The target is a conserved archaeal protein from Sulfolobus acidocaldarius, and the binder is a nanobody. The site on the target is mostly helical, with nonpolar and aromatic side chains lying among charged and polar ones.

Target sequence: MSEMPKHRSKIEIMYTILKVLRESETEVKKTHLMYLVGLNYDVFSKYISRIEKLGLVRVNKEGYSLTDSGKRELEMIENYLTIERKLKG

Starting nanobody: QVQLVESGGGLVQAGGSLRLSCAASGYTDSIGIMGWYRQAPGKERELVAGILVLLGSTYYADSVKGRFTISRDNAKNTVYLQMNSLKPEDTAVYYCAARTFRGGLQVYWGQGTQVTVSS

Predicted starting complex, target first:
């Protein structure tokens, strides 16, 4: 079978969450963010908890948004993914 | 400003191993990726390996996969390149590089350490 991988790596999931928040420009409610990134509650809860603990997002009654650290880390992840894809060919 | 100092280079027989170190100093909080490049005489500098500092993800050039391992110690400001099963083709000056997000994305380079693999 020559199909591409069917599930995302940890770094790709982290990237998707942060990218959605940057693109939304406003806070995103938890259930809407889960829908946009395509994760079930248990998987999403593990990733968002780690992202929150690292200080990359903040949450209030309006939902999730990126911190300044989150914006910078997203740029660094984009650099990483560009380099990684270049090496894979 | 970030300063990078490489060490651990030398002369080794084919099949042997070396461990390179890169110590960073200065504005190290802005470092987001650390990595290793190499340049053989008459060739372009090429990417060898890198590590995403906060999340720990790594990448490797195909030519070194399975033989080289990049790692970071608990100090967070030093990265290592463990080079096993060395080949004469690995002979090069090895440079540490740091990518930062201070003042935009900037790349800082060390002075390099020579690795020579004899057959």
């Amino acid at each position: 079978m020559s199909e591409m991988p069917k599930h995302r790596s940890k770094i790709e999931i982290m990237y998707t969450i942060l990218k959605v928040l940057r693109e939304s420009e406003t806070e995103v409610k938890k259930t809407h963010l889960m829908y946009l990134v395509g994760l079930n509650y248990d998987v999403f809860s593990k990733y968002i908890s780690r992202i929150e603990k690292l200080g990359l997002v903040r949450v209030n009654k309006e939902g999730y948004s990126l911190t300044d650290s989150g914006k910078r880390e997203l740029e660094m992840i984009e650099n990483y993914l560009t380099i990684e894809r270049k090496l894979k060919g | 400003q970030v300063q990078l100092v490489e060490s651990g280079g030398g002369l080794v027989q084919a099949g042997g191993s070396l461990r390179l170190s890169c110590a960073a100093s200065g504005y190290t909080d802005s470092i987001g990726i650390m990595g290793w490049y190499r340049q053989a005489p008459g060739k372009e500098r090429e990417l060898v390996a890198g590590i995403l500092v906060l999340l720990g993800s790594t990448y490797y050039a195909d030519s070194v996969k399975g033989r080289f391992t990049i790692s970071r110690d608990n100090a967070k400001n030093t990265v290592y390149l463990q080079m096993n099963s060395l080949k004469p083709e690995d002979t090069a000056v090895y440079y540490c590089a740091a990518r930062t997000f201070r003042g935009g994305l900037q790349v800082y380079w060390g002075q390099g350490t020579q690795v020579t693999v004899s057959s």

Residues are numbered sequentially along each chain, not by an antibody scheme. All structures and changes in binding described here come from computation, not experiment. Each variant is made from the current lead, initially the starting nanobody, and compared with it.

## Serine at 54

The binder's Leu54, in CDR2, rests against the target's Leu54, Leu56 and Glu73. What does L54S do? It is predicted to destabilize the complex severely, and no reliable pose emerges. A small polar serine probably cannot cover the target's leucines.

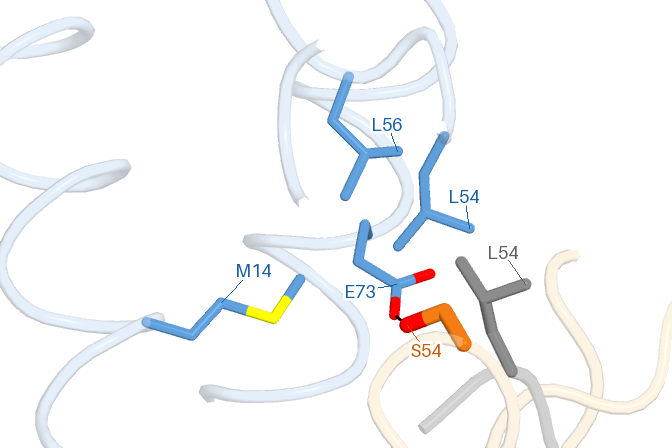
L54S beside target Met14, Leu54, Leu56 and Glu73, with the old side chain gray, the new one orange and target residues blue. Dashes in these pictures mark polar contacts in a single prediction; the text counts only contacts that most of the models share.

## Aspartate at 58

The binder's Thr58, in CDR2, hydrogen-bonds through its backbone to target Tyr80. Does the charge introduced by T58D matter? Predicted binding is essentially unchanged, and the lead keeps threonine. Asp58 makes the same bond, presumably because the side chain plays no part in it.

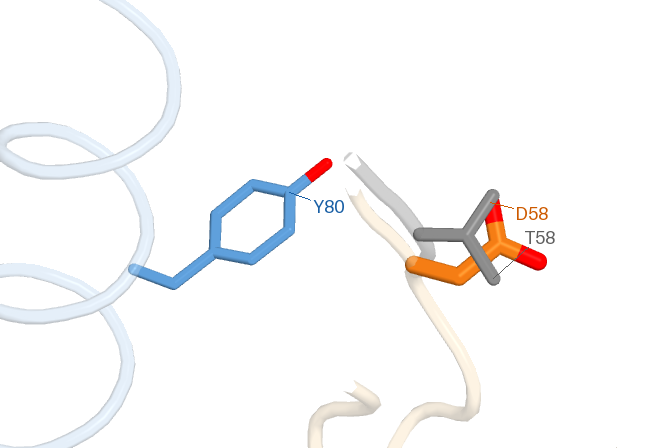
T58D near target Tyr80.

## Proline at 54

How does L54P fare, in place of the binder leucine that meets target Leu54, Leu56 and Glu73? The calculation strongly disfavors it and cannot place the binder with confidence. Proline is nonpolar, but its ring has little reach and restricts the backbone, either of which could disturb this loop.

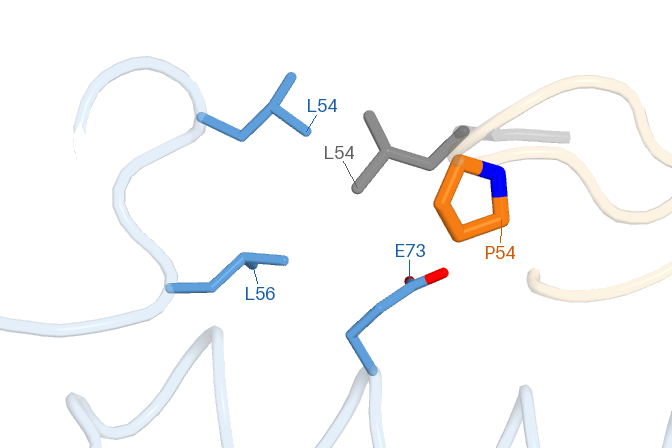
L54P laid onto the earlier design's pose, with target Leu54, Leu56 and Glu73.

## Isoleucine at 100

The binder's Thr100, in CDR3, only grazes target Met76. Can T100I make a difference from there? The modelled interaction gets stronger, and this variant becomes the current lead. Ile100 still hardly reaches Met76, but the neighboring binder residue Phe101 gains contact with target Glu75. The benefit may be indirect, through the way the loop sits.

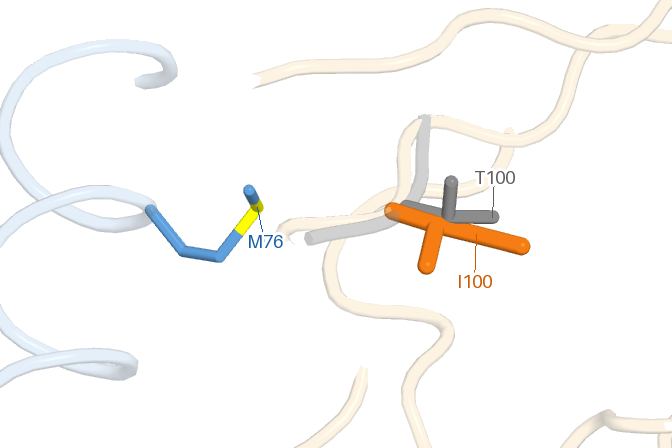
T100I near target Met76.

## Phenylalanine at 54

L54F puts an aromatic ring where the binder's leucine touches target Leu54, Leu56 and Glu73. How does that patch respond? Predicted binding is sharply reduced, with no trustworthy pose. Hydrophobicity alone seems insufficient, and a broad, flat ring may fit poorly where a branched chain sits.

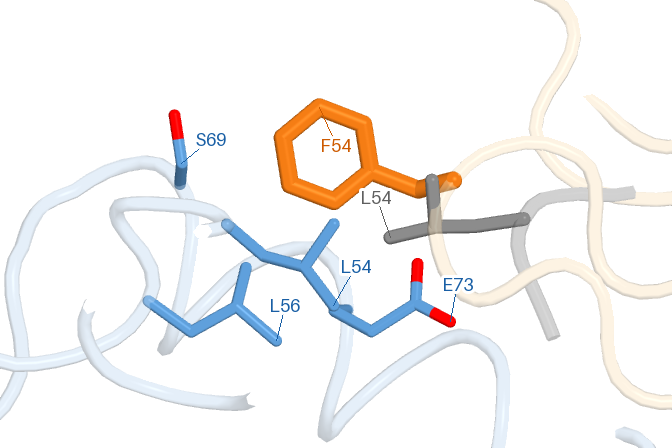
L54F with target Leu54, Leu56, Ser69 and Glu73.

## Tyrosine at 101

The binder's Phe101, in CDR3, lies against target Arg72, Glu75 and Met76. What comes of adding a hydroxyl with F101Y? The replacement is expected to enhance affinity and joins T100I in the current lead. Tyr101 touches the same residues. Its ring preserves the packing while its polar tip plausibly suits the charged surroundings, although no new hydrogen bond appears.

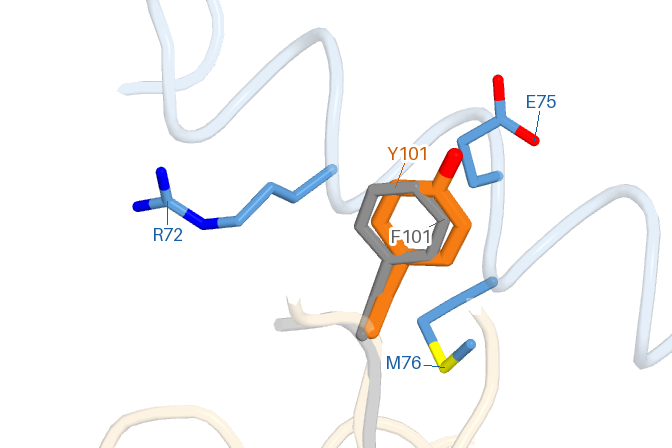
F101Y against target Arg72, Glu75 and Met76.

## Glycine at 33

In the current lead, Ile33 of CDR1 contacts target Asn79 and Tyr80. What happens when I33G removes its side chain? The modelled interaction gets much weaker, and the binder shifts. Gly33 merely brushes target Met76 and Tyr80. Binder Met34, Tyr37 and Leu55 find new contacts, but binder Leu47, Leu55 and Ser57 lose target Leu87, Ile11 and Tyr80, respectively. Isoleucine's bulk probably helps seat the whole interface.

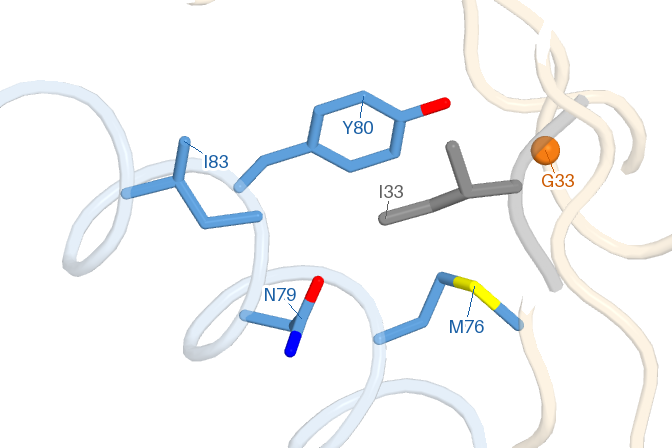
I33G with target Met76, Asn79, Tyr80 and Ile83.

## Alanine at 52

The binder's Leu52, in CDR2, sits among target Ile11, Met76 and Tyr80. What is the effect of trimming it with L52A? This is predicted to destabilize the complex greatly, leaving the pose uncertain. A methyl group likely leaves a gap among these largely nonpolar side chains.

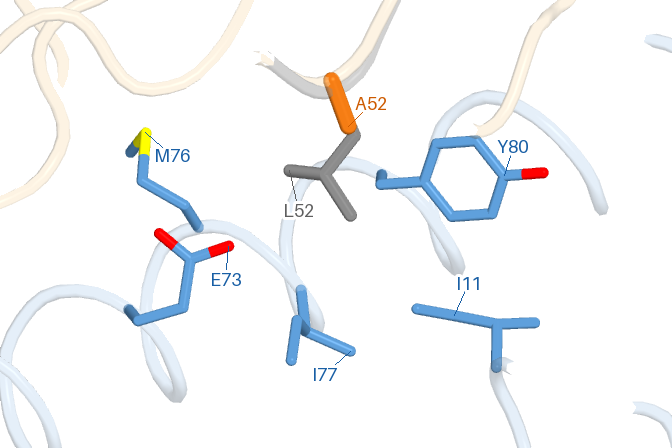
L52A laid onto the earlier design's pose, with target Ile11, Glu73, Met76, Ile77 and Tyr80.

## Phenylalanine at 57

The binder's Ser57, in CDR2, touches target Tyr80. How does the much larger side chain of S57F fare? Predicted binding is greatly improved, and the replacement enters the current lead. Phe57 keeps Tyr80 and reaches target Lys10, Ile11 and Met14, while binder Leu52 and Leu55 give up their contact with Ile11. The ring appears to span a nonpolar surface that serine could not cover, probably including the hydrocarbon stem of the lysine.

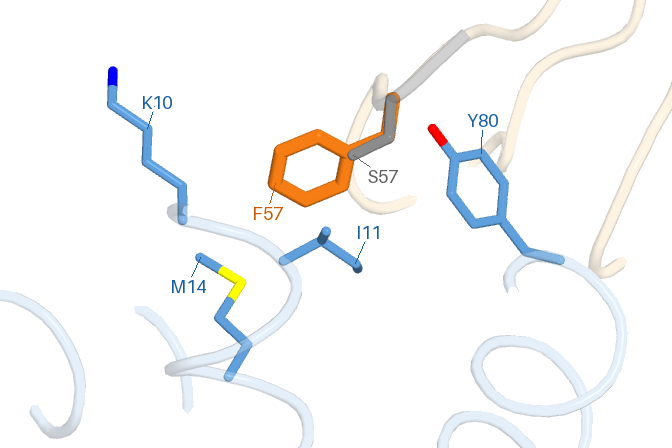
S57F among target Lys10, Ile11, Met14 and Tyr80.

## Phenylalanine at 99

In the current lead, Arg99 of CDR3 hydrogen-bonds to target Asn79 and leans on Ile83. What does R99F bring? It is expected to reduce affinity substantially. Phe99 loses both interactions and only skims target Met76. Arginine offers a long stem for packing and a polar tip for bonding, a combination the ring apparently cannot replace.

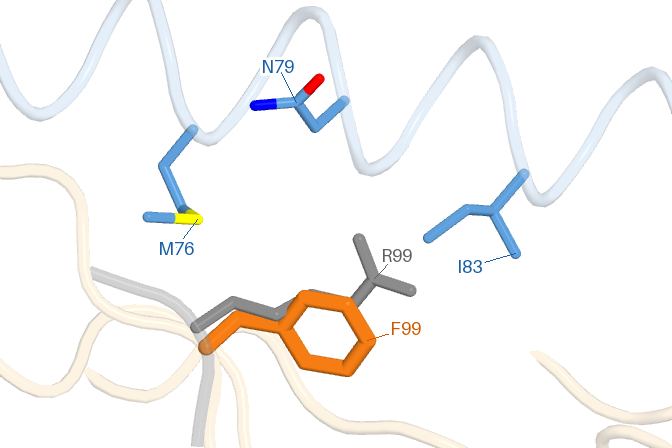
R99F with target Met76, Asn79 and Ile83.

## Valine at 57

The binder's Phe57 covers target Lys10, Ile11, Met14 and Tyr80. How does F57V compare? The calculation disfavors it by a wide margin. Val57 retains only Ile11 and Tyr80. Binder Thr58 also loses its backbone bond to Tyr80, and binder Tyr59 leaves target Leu87. Valine seems too short to span the patch, with consequences for its neighbors.

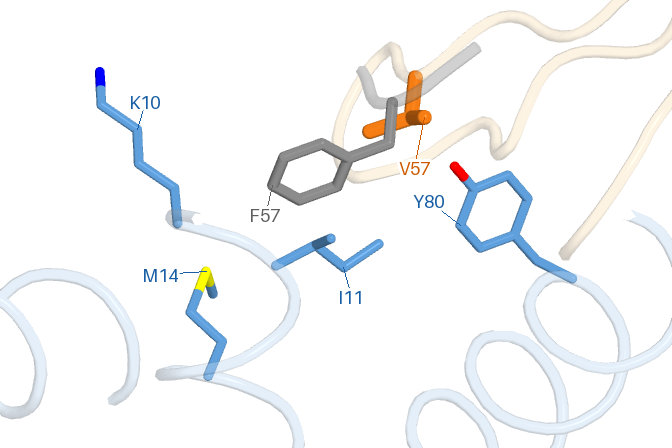
F57V with target Lys10, Ile11, Met14 and Tyr80.

## Histidine at 105

The binder's Leu105, in CDR3, rests on target Met76. What follows from the more polar L105H? The modelled interaction becomes far weaker. His105 trades that packing for a hydrogen bond to target Asn79. Binder Arg99 gains packing on target Met76 and Asn79, and binder Tyr101 bonds to target Glu73 but leaves Glu75, while binder Ile33 loses Asn79. The new bonds apparently do not repay the lost packing and the rearrangement.

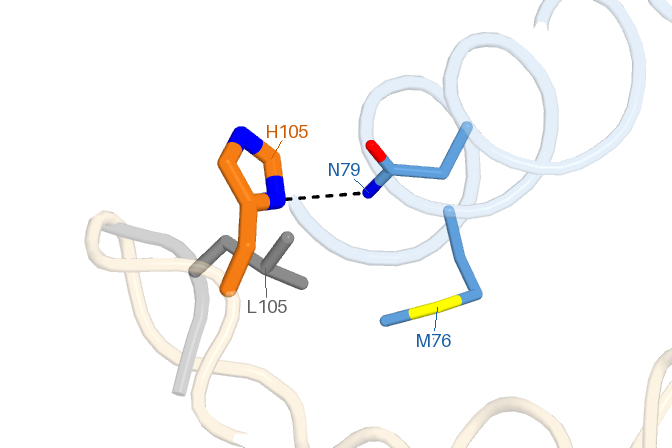
L105H beside target Met76 and Asn79.

## Alanine at 99

R99A shortens the binder arginine that bonds to target Asn79 and touches Ile83. Where does that leave the complex? Predicted binding is heavily reduced. Ala99 scarcely meets target Met76, and binder Ile33 loses contact with Asn79. Since both a small and a bulky nonpolar residue fall short, arginine's reach and hydrogen bonding are probably what count.

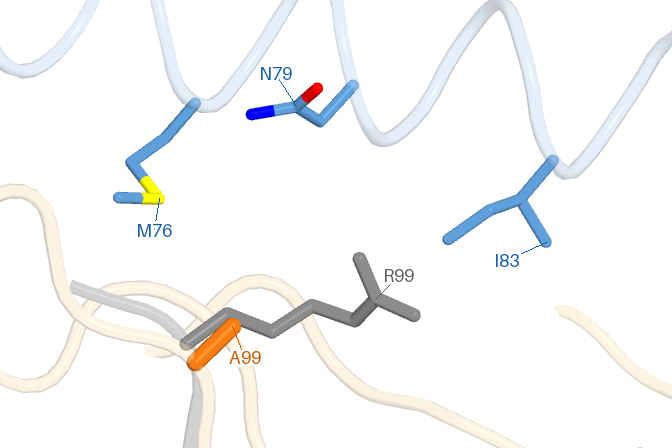
R99A with target Met76, Asn79 and Ile83.

## Methionine at 59

The binder's Tyr59, in CDR2, lies along target Tyr80, Ile83 and Leu87. What changes with Y59M? The calculation has no clear preference, so tyrosine stays. Met59 keeps those contacts, adds target Glu84 and makes a backbone bond to Tyr80. Binder Phe57 also gains a backbone bond to Tyr80, and binder Leu105 reaches target Asn79. Either side chain seems able to cover this stretch, and the extra contacts bring no evident predicted gain.

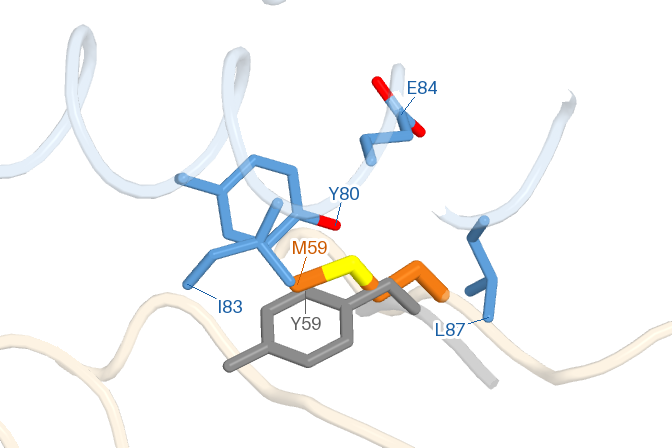
Y59M along target Tyr80, Ile83, Glu84 and Leu87.

## Tyrosine at 54

The binder's Leu54 meets both nonpolar and charged partners in target Leu54, Leu56 and Glu73. How does L54Y suit that mixture? A large loss of affinity is expected. Tyr54 touches the same residues, so the contacts alone do not explain the result. Taken with serine, proline and phenylalanine, it suggests a need for leucine's particular size and shape.

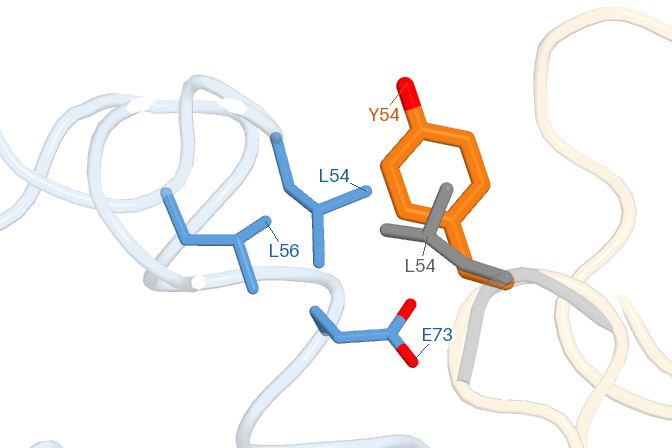
L54Y against target Leu54, Leu56 and Glu73.

## Arginine at 101

The binder's Tyr101 contacts target Arg72, Glu75 and Met76. What does a positive charge do here, in Y101R? It is predicted to destabilize the complex. Arg101 forms a salt bridge with Glu75 and still touches Met76, but loses Arg72. Repulsion from that target arginine, or the loss of ring packing, may outweigh the new ion pair.

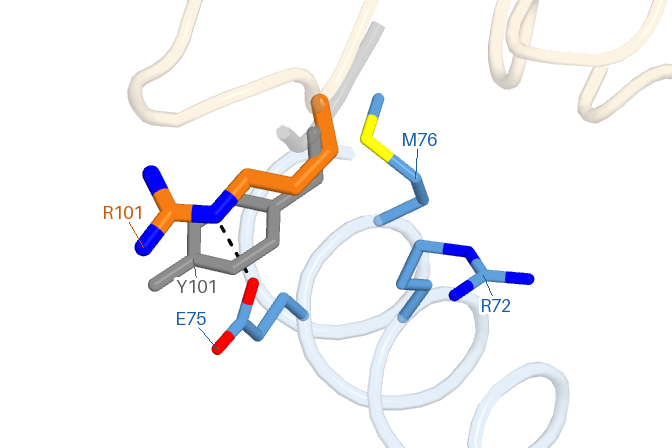
Y101R with target Arg72, Glu75 and Met76.

## Tyrosine at 57

F57Y adds a hydroxyl to the binder ring lying on target Lys10, Ile11, Met14 and Tyr80. Which way does this move the prediction? The modelled interaction gets weaker, though not drastically. Tyr57 keeps the other partners but loses Met14. The hydroxyl that suited binder position 101 may be awkward in this less polar setting.

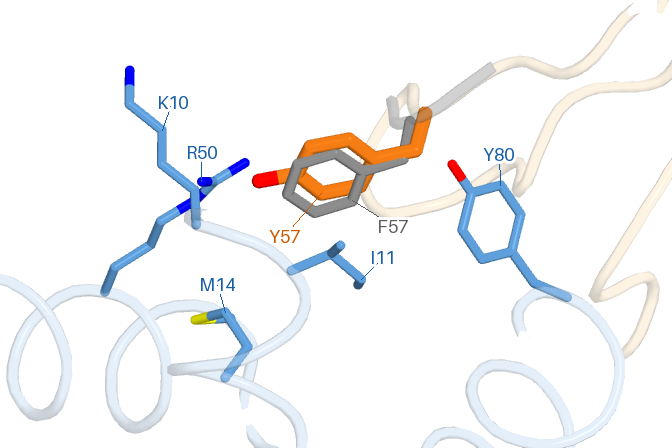
F57Y with target Lys10, Ile11, Met14, Arg50 and Tyr80.

## Methionine at 57

F57M puts a flexible chain where the binder's ring meets target Lys10, Ile11, Met14 and Tyr80. How does it fare? Predicted binding is greatly reduced. Like valine, Met57 reaches only Ile11 and Tyr80, and binder Thr58 loses its backbone bond to Tyr80. A broad aromatic face seems to matter beyond nonpolar character alone.

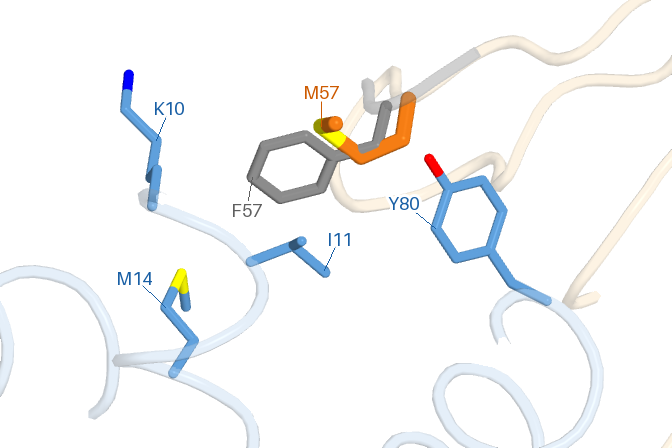
F57M with target Lys10, Ile11, Met14 and Tyr80.

## Alanine at 58

What happens when T58A pares down the binder threonine whose backbone bonds to target Tyr80? The calculation rates the two about equally, and threonine is retained. Ala58 preserves the bond, as aspartate did, supporting the idea that this position contributes through its main chain.

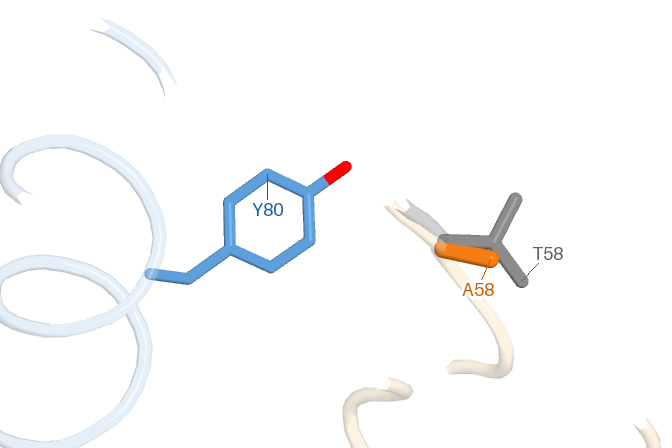
T58A near target Tyr80.

## The resulting design

The best design overall carries S57F/T100I/F101Y. Its predicted binding is much stronger than that of the starting nanobody, and its interface is modelled with confidence.

Final sequence: QVQLVESGGGLVQAGGSLRLSCAASGYTDSIGIMGWYRQAPGKERELVAGILVLLGFTYYADSVKGRFTISRDNAKNTVYLQMNSLKPEDTAVYYCAARIYRGGLQVYWGQGTQVTVSS

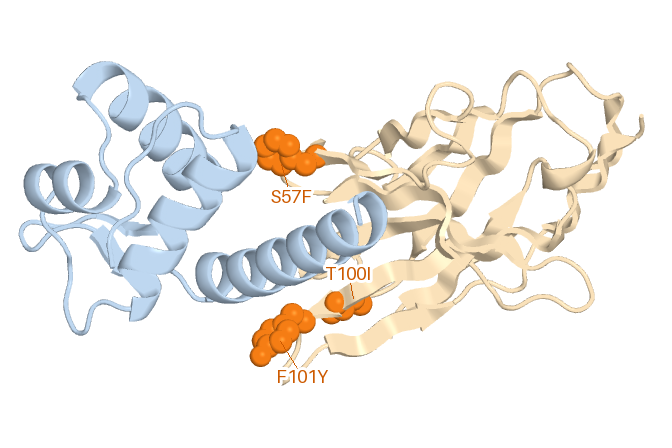
The whole final complex, with the target pale blue, the binder pale orange and the side chains that differ from the start as orange spheres.

## What this target wants

The predictions favor a binder that covers the target's nonpolar surface with well-fitted side chains. In CDR2, that means phenylalanine at 57 across target Lys10, Ile11, Met14 and Tyr80, leucine at 52 against Met76, and leucine at 54 against target Leu54, Leu56 and Glu73. Binder position 58 tolerates varied side chains, and 59 accepts tyrosine or methionine. In CDR1, Ile33 appears to steady the pose.

In CDR3, the predictions favor arginine at 99 for target Asn79 and Ile83, isoleucine at 100, tyrosine at 101 beside target Arg72 and Glu75, and leucine at 105 on Met76.

They argue against shrinking binder residues 33 or 52, putting serine, proline or an aromatic ring at 54, adding a hydroxyl to the ring at 57 or dropping that ring, and making 99 nonpolar. They also disfavor giving up packing for a hydrogen bond at binder position 105 or a salt bridge at 101.